# Fitting an antibody to AlpA, mutation by mutation

A glutamate juts from a helix of AlpA, a DNA-binding transcriptional regulator from Comamonadaceae, placing a negative charge right beside a hydrophobic leucine. This is the surface facing our binder, an antibody Fv. Every structure and outcome described here reflects a computational model's reading of the interface, and none comes from an experiment.

Target sequence: MKRKEEAQIKEDQPMPSPTMPRLLTLEQVLELTTISRSTWYRGVKARVYPQAVKISARRRAWREDQIARLVA

Starting antibody: VH: EVQLVESGGALVQPGRSLRLSCAASGFPFRFYPMHWVRQAPGKGLEWVSGIDKSGTPLGYADSVKGRFTISRDNAKNSLYLQVNSLRAEDTALYYCVKGKPIKIGPDGIGDILDYWGQGTLVTVSS VL: DIVMTQFPLSLPVTPGEPASISCRSSQSLLNSNGYNLLDWYLQKPGQSPQLLIYLASNRFSGVPDRFSGSGSGTDFTLKISRVEAEDVGVYYCMQFYNGRTFGQGTRLEIK

Here is the predicted structure of the unmutated complex.
Amino acid sequence: MKRKEEAQIKEDQPMPSPTMPRLLTLEQVLELTTISRSTWYRGVKARVYPQAVKISARRRAWREDQIARLVA
Amino acid sequence: EVQLVESGGALVQPGRSLRLSCAASGFPFRFYPMHWVRQAPGKGLEWVSGIDKSGTPLGYADSVKGRFTISRDNAKNSLYLQVNSLRAEDTALYYCVKGKPIKIGPDGIGDILDYWGQGTLVTVSS
Amino acid sequence: DIVMTQFPLSLPVTPGEPASISCRSSQSLLNSNGYNLLDWYLQKPGQSPQLLIYLASNRFSGVPDRFSGSGSGTDFTLKISRVEAEDVGVYYCMQFYNGRTFGQGTRLEIK
Repeated sequence: MKRKEEAQIKEDQPMPSPTMPRLLTLEQVLELTTISRSTWYRGVKARVYPQAVKISARRRAWREDQIARLVA
Repeated sequence: EVQLVESGGALVQPGRSLRLSCAASGFPFRFYPMHWVRQAPGKGLEWVSGIDKSGTPLGYADSVKGRFTISRDNAKNSLYLQVNSLRAEDTALYYCVKGKPIKIGPDGIGDILDYWGQGTLVTVSS
Repeated sequence: DIVMTQFPLSLPVTPGEPASISCRSSQSLLNSNGYNLLDWYLQKPGQSPQLLIYLASNRFSGVPDRFSGSGSGTDFTLKISRVEAEDVGVYYCMQFYNGRTFGQGTRLEIK
């Protein structure tokens, strides 16, 4: 039985960050979609494919739920 | 790293049933087709069955049709094989196998067997 | 049903020498888009099988370049340019044109 959280979070605690969505690496995206790296990035630039989420200064990922719709 | 851990193999009498399980981790399981491949002691490999990402069976080897049922639970990252009416010839090491989608045409998608577990042993003996 | 036949079934090799394993299917594995739906696997002693070559000629990630696959239609070959001790094991071809069927295996041994 999952315990229901209080409707109010105490003011002296920072608000928790939203739960991060599950993310996929470029390699996982290319594997799942069977799309070449160059075609993928062309589609991202053209906004045909989902935009990347920046994980760090040099790391990009894609939301799992967005990729799931592409490969459904 | 991809991990596939099979369980449920046992020594059983003919006519009995077992449920084989495979716990998957290290990849987004719900997107991948999965397979069972078996190997009788000292023998070659036999594909048993596969299942697509949505839980629809891809087929069964003729030797197991009507007796074996493949299934998956994407919420638990688990693959299953219900093995009923076991026979001596079902004695084998049963591998859980990950599929990897590959392009085989403009609209054609197949899959290759890119990761294999260590297997779980089913021994059917009287 | 597609029958896969491998030869030889046993292949003793001196380390450093080349090896060649043949696989023949009872019908063409070439699909209408020009892909040969045949893969090669290696099972080393005491280990699970591992993918070596897919679609007849593509090396899987991490497979050394001394392994190569060739052929089309019904006749396929796996070559090892210079056999090493770690290459011992049983090699299987597998078709996935219709269902999935493995060959009987070729046992590669150091003599």

HC and LC mark the antibody's heavy and light chains, each numbered sequentially rather than by an antibody scheme. At the start, target Glu31 forms salt bridges with HC Lys98 and Lys100 and a hydrogen bond with HC Tyr32, while HC Asp114 lies nearby. HC Phe31 rests on a largely hydrophobic patch around target Leu32, HC Arg30 pairs with target Glu64, and HC Lys53 reaches the backbone of target Val71.

Each variant is built from, and compared with, the best design so far, called the current lead.

## 1. HC K98H/K103S

This pair of CDR-H3 mutations is predicted to be deleterious. In the current lead, HC Lys98 makes a salt bridge with target Glu31, whereas HC Lys103 only grazes target Thr34. The variant cannot be placed reliably, so its contacts are unknown. Histidine is shorter than lysine and mostly uncharged, which makes a lost salt bridge a plausible cause, though the serine may contribute.

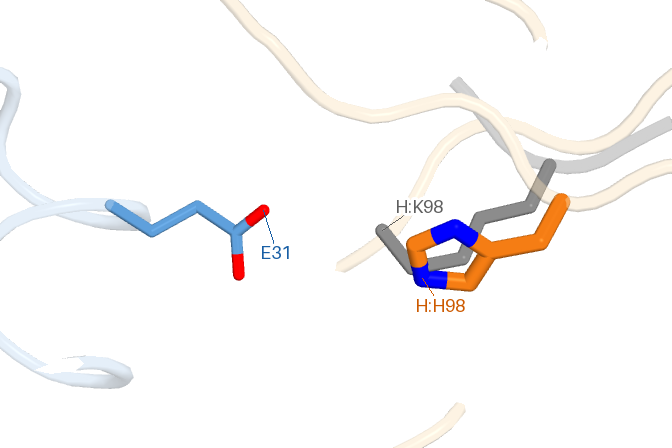
HC K98H beside target Glu31, with the old side chain in gray, the new one in orange and the target in blue. Dashes in these pictures mark polar contacts in a single prediction; a bond that most other predictions lack is treated as absent in the text.

## 2. HC Y32L/K100V

The prediction for Y32L in CDR-H1 with K100V in CDR-H3 is deleterious. HC Tyr32 hydrogen-bonds to target Glu31 and lies against both it and Leu32, while HC Lys100 offers the same glutamate a positive charge. Neither leucine nor valine can make those polar interactions, which may be why no dependable binding mode emerges. The starting design remains the current lead.

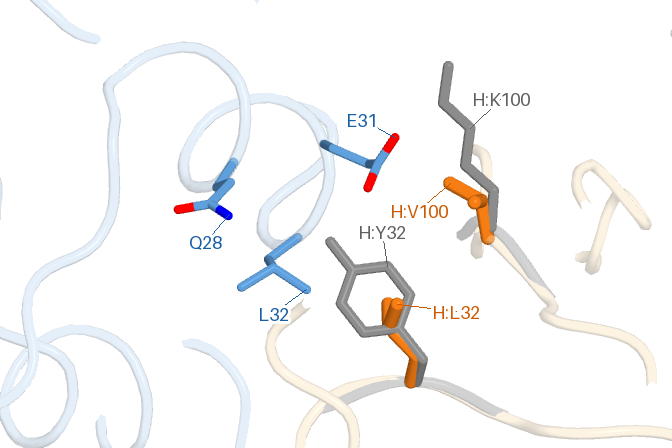
HC Y32L/K100V overlaid on the earlier design's pose, with target Gln28, Glu31 and Leu32.

## 3. HC F31L/K100R

Together, these mutations are predicted to be beneficial. HC Phe31 touched target Leu24, Leu32, Glu64, Ala68 and Val71, and the smaller leucine keeps just Leu32, Glu64 and Ala68. HC Arg100 preserves the lysine's packing and salt bridge with target Glu31. Elsewhere, HC Ile109 loses its contact with target Thr34.

Leucine may fit the patch more comfortably, and arginine's broad guanidinium group may suit the carboxylate better, but this variant cannot separate the effects. Both mutations enter the current lead.

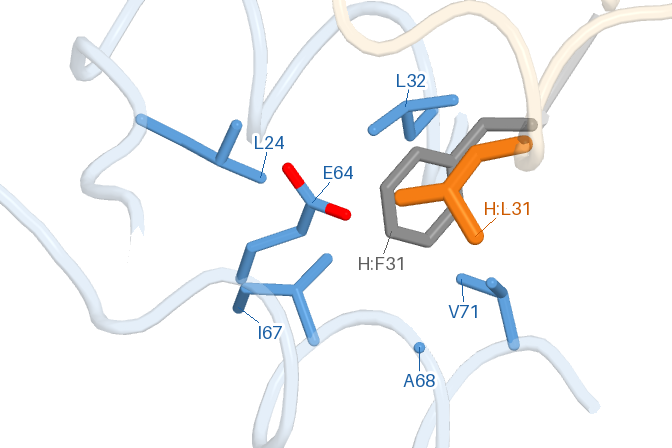
HC F31L among target Leu24, Leu32, Glu64, Ile67, Ala68 and Val71.

## 4. HC P28V/R100K

Adding P28V while returning position 100 to lysine is predicted to be strongly deleterious. In the current lead, HC Pro28 of CDR-H1 sits against target Leu24 and Glu64, and HC Arg100 pairs with target Glu31. The variant finds no convincing position on AlpA. Since lysine made that salt bridge in the starting design, suspicion falls partly on losing proline's rigid ring, although the reversion may also carry a cost.

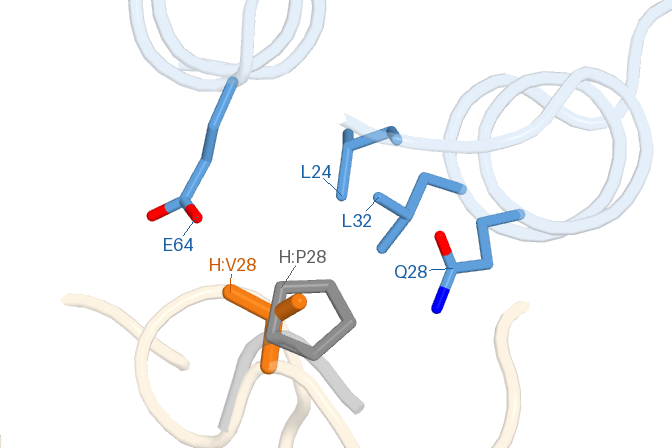
HC P28V with target Leu24, Gln28, Leu32 and Glu64.

## 5. HC P101Y

On its own, this CDR-H3 mutation is predicted to be strongly deleterious. HC Pro101 only brushes target Glu31, Leu32 and Thr34, yet with tyrosine there the modelled complex becomes uncertain. Proline may shape the loop that presents neighboring HC Arg100, or there may simply be no room for a large aromatic ring.

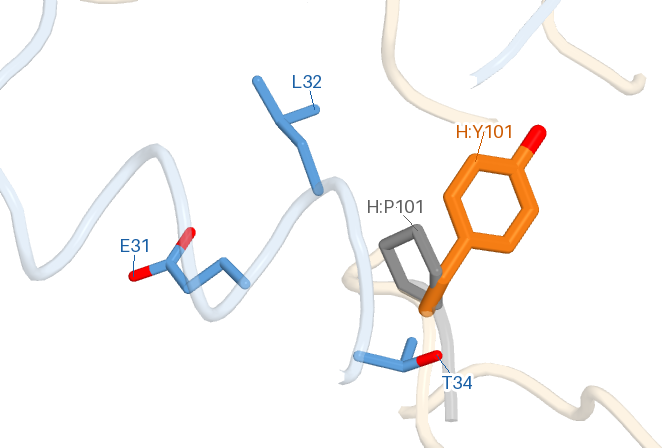
HC P101Y near target Glu31, Leu32 and Thr34.

## 6. HC L31G/P101M

A strongly deleterious effect is predicted for L31G combined with P101M. Glycine removes the HC side chain that covered target Leu32, Glu64 and Ala68, and methionine replaces the proline at the edge of target Glu31, Leu32 and Thr34. The resulting arrangement is too uncertain to read. Both mutations could loosen their loops, and neither can be blamed alone.

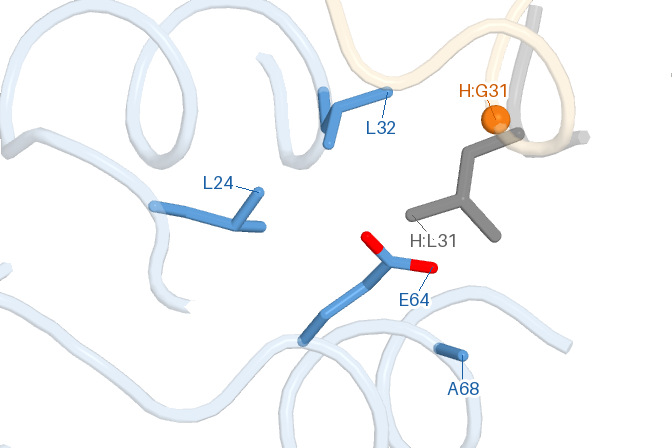
HC L31G superimposed on the earlier design's pose, with target Leu24, Leu32, Glu64 and Ala68.

## 7. HC I102V/D114S

These CDR-H3 mutations are predicted to be beneficial, and both are carried forward. HC position 102 skims target Thr34 whether it holds isoleucine or valine. HC Asp114, however, put a negative charge close to target Glu31, and the serine replacing it makes no consistent target contact.

Relief of charge repulsion is the natural reading, though D114S is not tested alone. A residue may help just by ceasing to oppose the salt bridges around it.

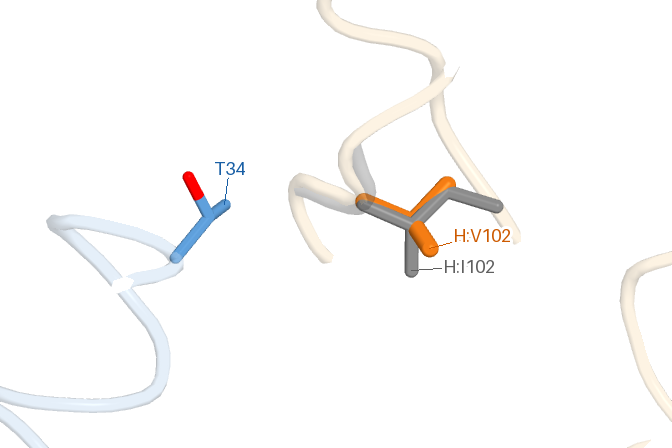
HC I102V next to target Thr34.

## 8. HC P33V

Swapping this CDR-H1 proline for valine is predicted to be beneficial. Neither residue keeps up any contact with the target. The visible change is in CDR-H3, where HC Pro101 now settles against target Leu32 and Thr34. The effect therefore appears indirect, perhaps a small adjustment in how the loops sit together. P33V joins the current lead.

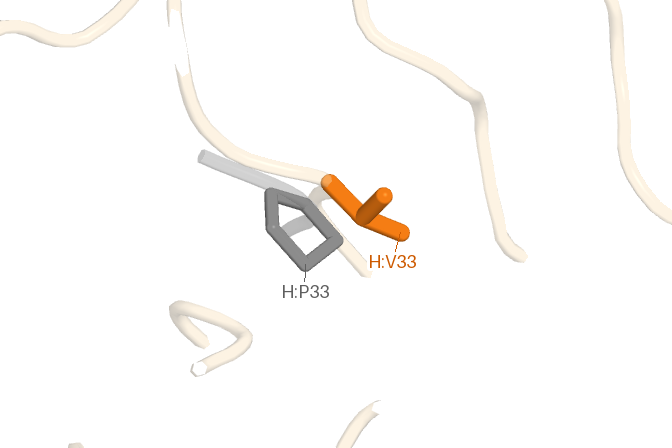
HC P33V, with no target residue near enough to be drawn.

## 9. HC L31F

Restoring the original phenylalanine is predicted to be deleterious. The ring retains leucine's contacts with target Leu32, Glu64 and Ala68 and adds Leu24, Ile67 and Val71, so the extent of contact does not explain the result. The larger side chain may subtly disturb the fit of its neighbors. This isolated comparison favors leucine, which stays, and suggests that F31L contributed in variant 3.

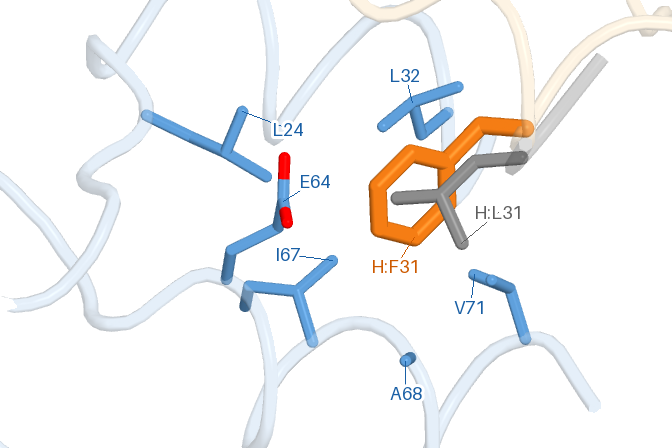
HC L31F among target Leu24, Leu32, Glu64, Ile67, Ala68 and Val71.

## 10. HC F27R/K53R

Arginines at these CDR-H1 and CDR-H2 positions are predicted to be strongly deleterious. HC Arg53 keeps the lysine's hydrogen bond to the backbone of target Val71 and adds packing against that residue. HC Phe27 had no lasting target contact, while its replacement lightly touches target Arg22 and Gln28.

No lost contact accounts for the drop. A phenylalanine here often supports CDR-H1 from within, so removing it could distort the loop, and bringing a positive charge toward target Arg22 may also hurt.

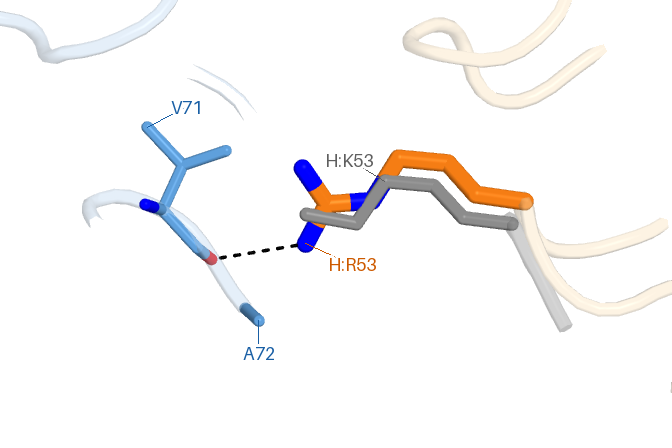
HC K53R beside target Val71 and Ala72.

## 11. HC K103R/I112T

This CDR-H3 combination is predicted to be neutral. HC Arg103 turns the lysine's glancing contact with target Thr34 into a hydrogen bond, but HC Pro101 stops packing against that threonine. HC position 112 has no regular target contact before or after. The gain and loss may cancel, and the current lead is unchanged.

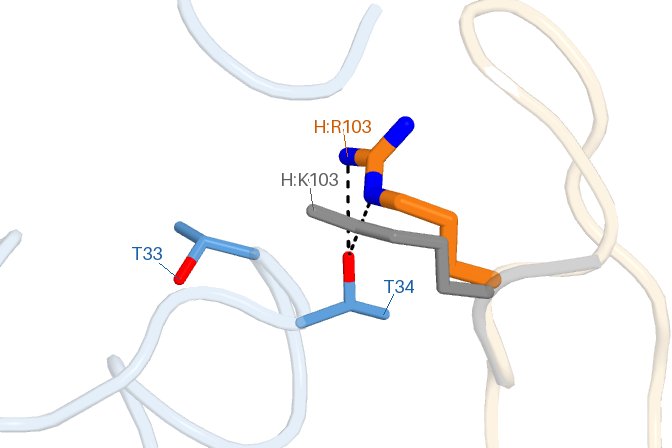
HC K103R with target Thr33 and Thr34.

## 12. HC F27M/R30K

In CDR-H1, F27M with R30K is predicted to be strongly deleterious. HC Lys30 maintains arginine's salt bridge with target Glu64, and HC Met27 picks up only a faint contact with target Gln28, so the contacts offer little explanation. As in variant 10, HC Phe27 is gone, which fits a structural role for its ring. A specific preference for arginine at HC position 30 is also possible.

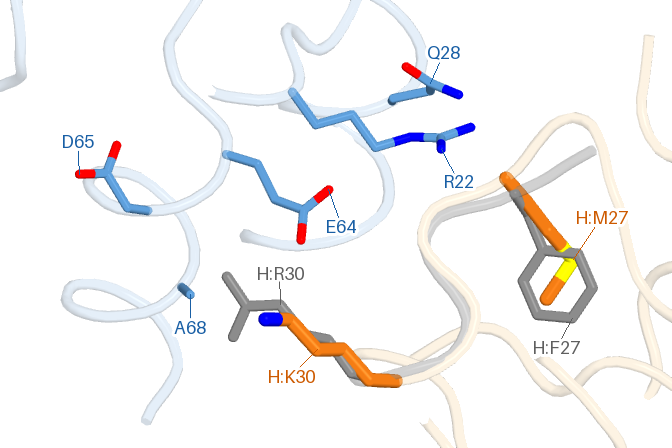
HC F27M/R30K with target Arg22, Gln28, Glu64, Asp65 and Ala68.

## 13. HC K103E

Reversing this charge is predicted to be strongly deleterious. Both lysine and glutamate merely graze target Thr34, but the antibody shifts its position on the target. One inference is that a more negative CDR-H3 is a poor match for the region around target Glu31, consistent with the gain that accompanied removal of HC Asp114.

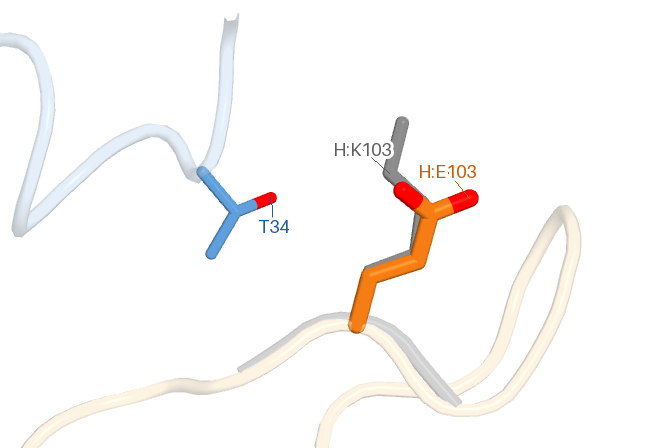
HC K103E near target Thr34, with the old binder overlaid on the new pose.

## 14. HC I112T and LC F60A

The predicted effect of mutating CDR-H3 and CDR-L2 in this way is neutral. Neither position engages the target consistently, with the old side chains or the new. HC I112T has now appeared in two neutral variants, suggesting that threonine is tolerated there. Neither mutation is kept.

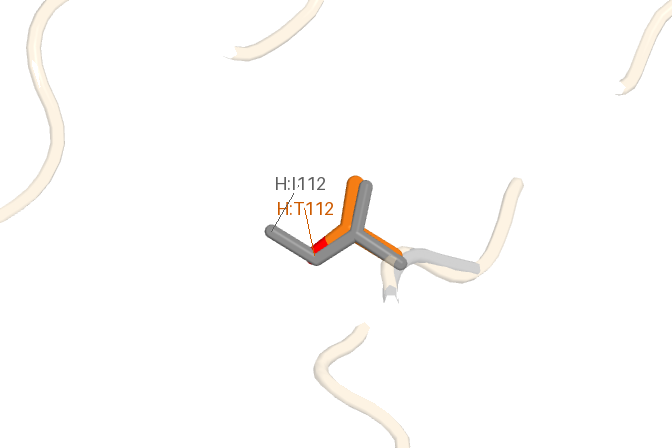
HC I112T, with no target residue close enough to show.

## 15. HC R30F/L31H

These adjacent CDR-H1 mutations are predicted to be strongly deleterious. In the current lead, HC Arg30 pairs with target Glu64, and HC Leu31 lies against target Leu32, Glu64 and Ala68. The variant has no trustworthy placement. Phenylalanine cannot form the salt bridge and histidine is more polar than leucine, so both charge pairing and hydrophobic fit may suffer.

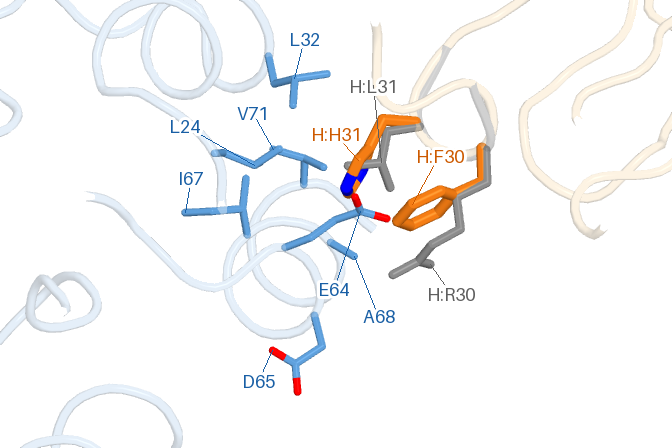
HC R30F/L31H laid over the earlier design's pose, with target Leu24, Leu32, Glu64, Asp65, Ile67, Ala68 and Val71.

## 16. HC R30F/K103G

Paired with K103G, R30F is predicted to be strongly deleterious. HC Phe30 rests against target Glu64 and Ala68, but the salt bridge is gone, and HC Leu31 also loses its contact with Glu64. HC Gly103 remains at the fringe of target Thr34, like the lysine before it. Trading a charge partner for a nonpolar ring probably hurts, although glycine also removes a positive charge and may loosen CDR-H3.

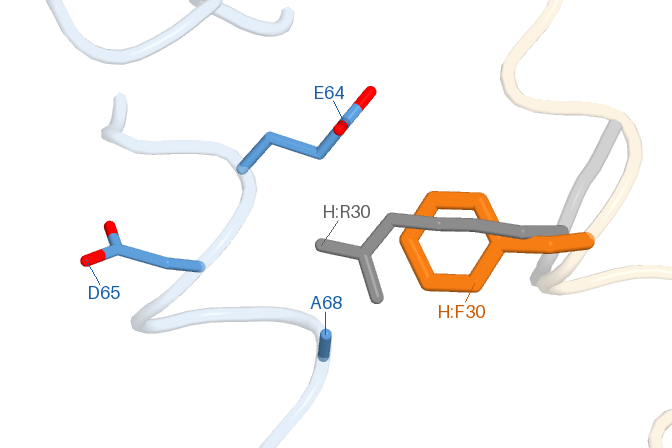
HC R30F beside target Glu64, Asp65 and Ala68.

## The final design

The best design is variant 8, which carries HC F31L/P33V/K100R/I102V/D114S and an unchanged LC. It is predicted to be far better than the starting antibody, with moderate confidence in the modelled interface.

Final sequence: VH: EVQLVESGGALVQPGRSLRLSCAASGFPFRLYVMHWVRQAPGKGLEWVSGIDKSGTPLGYADSVKGRFTISRDNAKNSLYLQVNSLRAEDTALYYCVKGRPVKIGPDGIGDILSYWGQGTLVTVSS VL: DIVMTQFPLSLPVTPGEPASISCRSSQSLLNSNGYNLLDWYLQKPGQSPQLLIYLASNRFSGVPDRFSGSGSGTDFTLKISRVEAEDVGVYYCMQFYNGRTFGQGTRLEIK

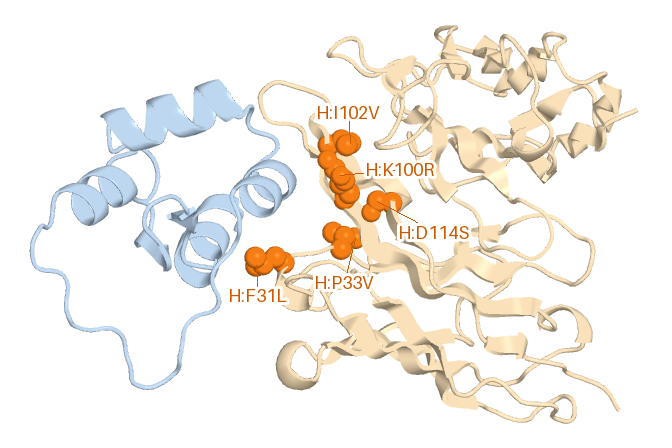
The final complex, with the target in pale blue, the binder in pale orange and side chains that differ from the start as orange spheres.

## What AlpA wants from a binder

The predictions favor positive charges and hydrogen-bond donors facing the target's glutamates. HC Lys98, Arg100 and Tyr32 surround target Glu31, and HC Arg30 pairs with target Glu64. HC Lys53 adds a hydrogen bond to the backbone of target Val71. These positions were mutated only alongside others, so their individual importance is inferred.

For packing, the predictions favor compact nonpolar side chains: leucine over phenylalanine at HC position 31 against target Leu32 and Ala68, HC Pro28 against target Leu24, and HC Pro101 against target Leu32 and Thr34. Behind the interface, they prefer valine to proline at HC position 33 and hint that HC Phe27 is worth keeping.

They argue against acidic residues at HC position 103 and probably 114, against aromatic bulk at HC positions 31 and 101, and against stripping either target glutamate of its partners. On this surface, the predictions reward matched charges and well-fitting side chains more than a larger footprint.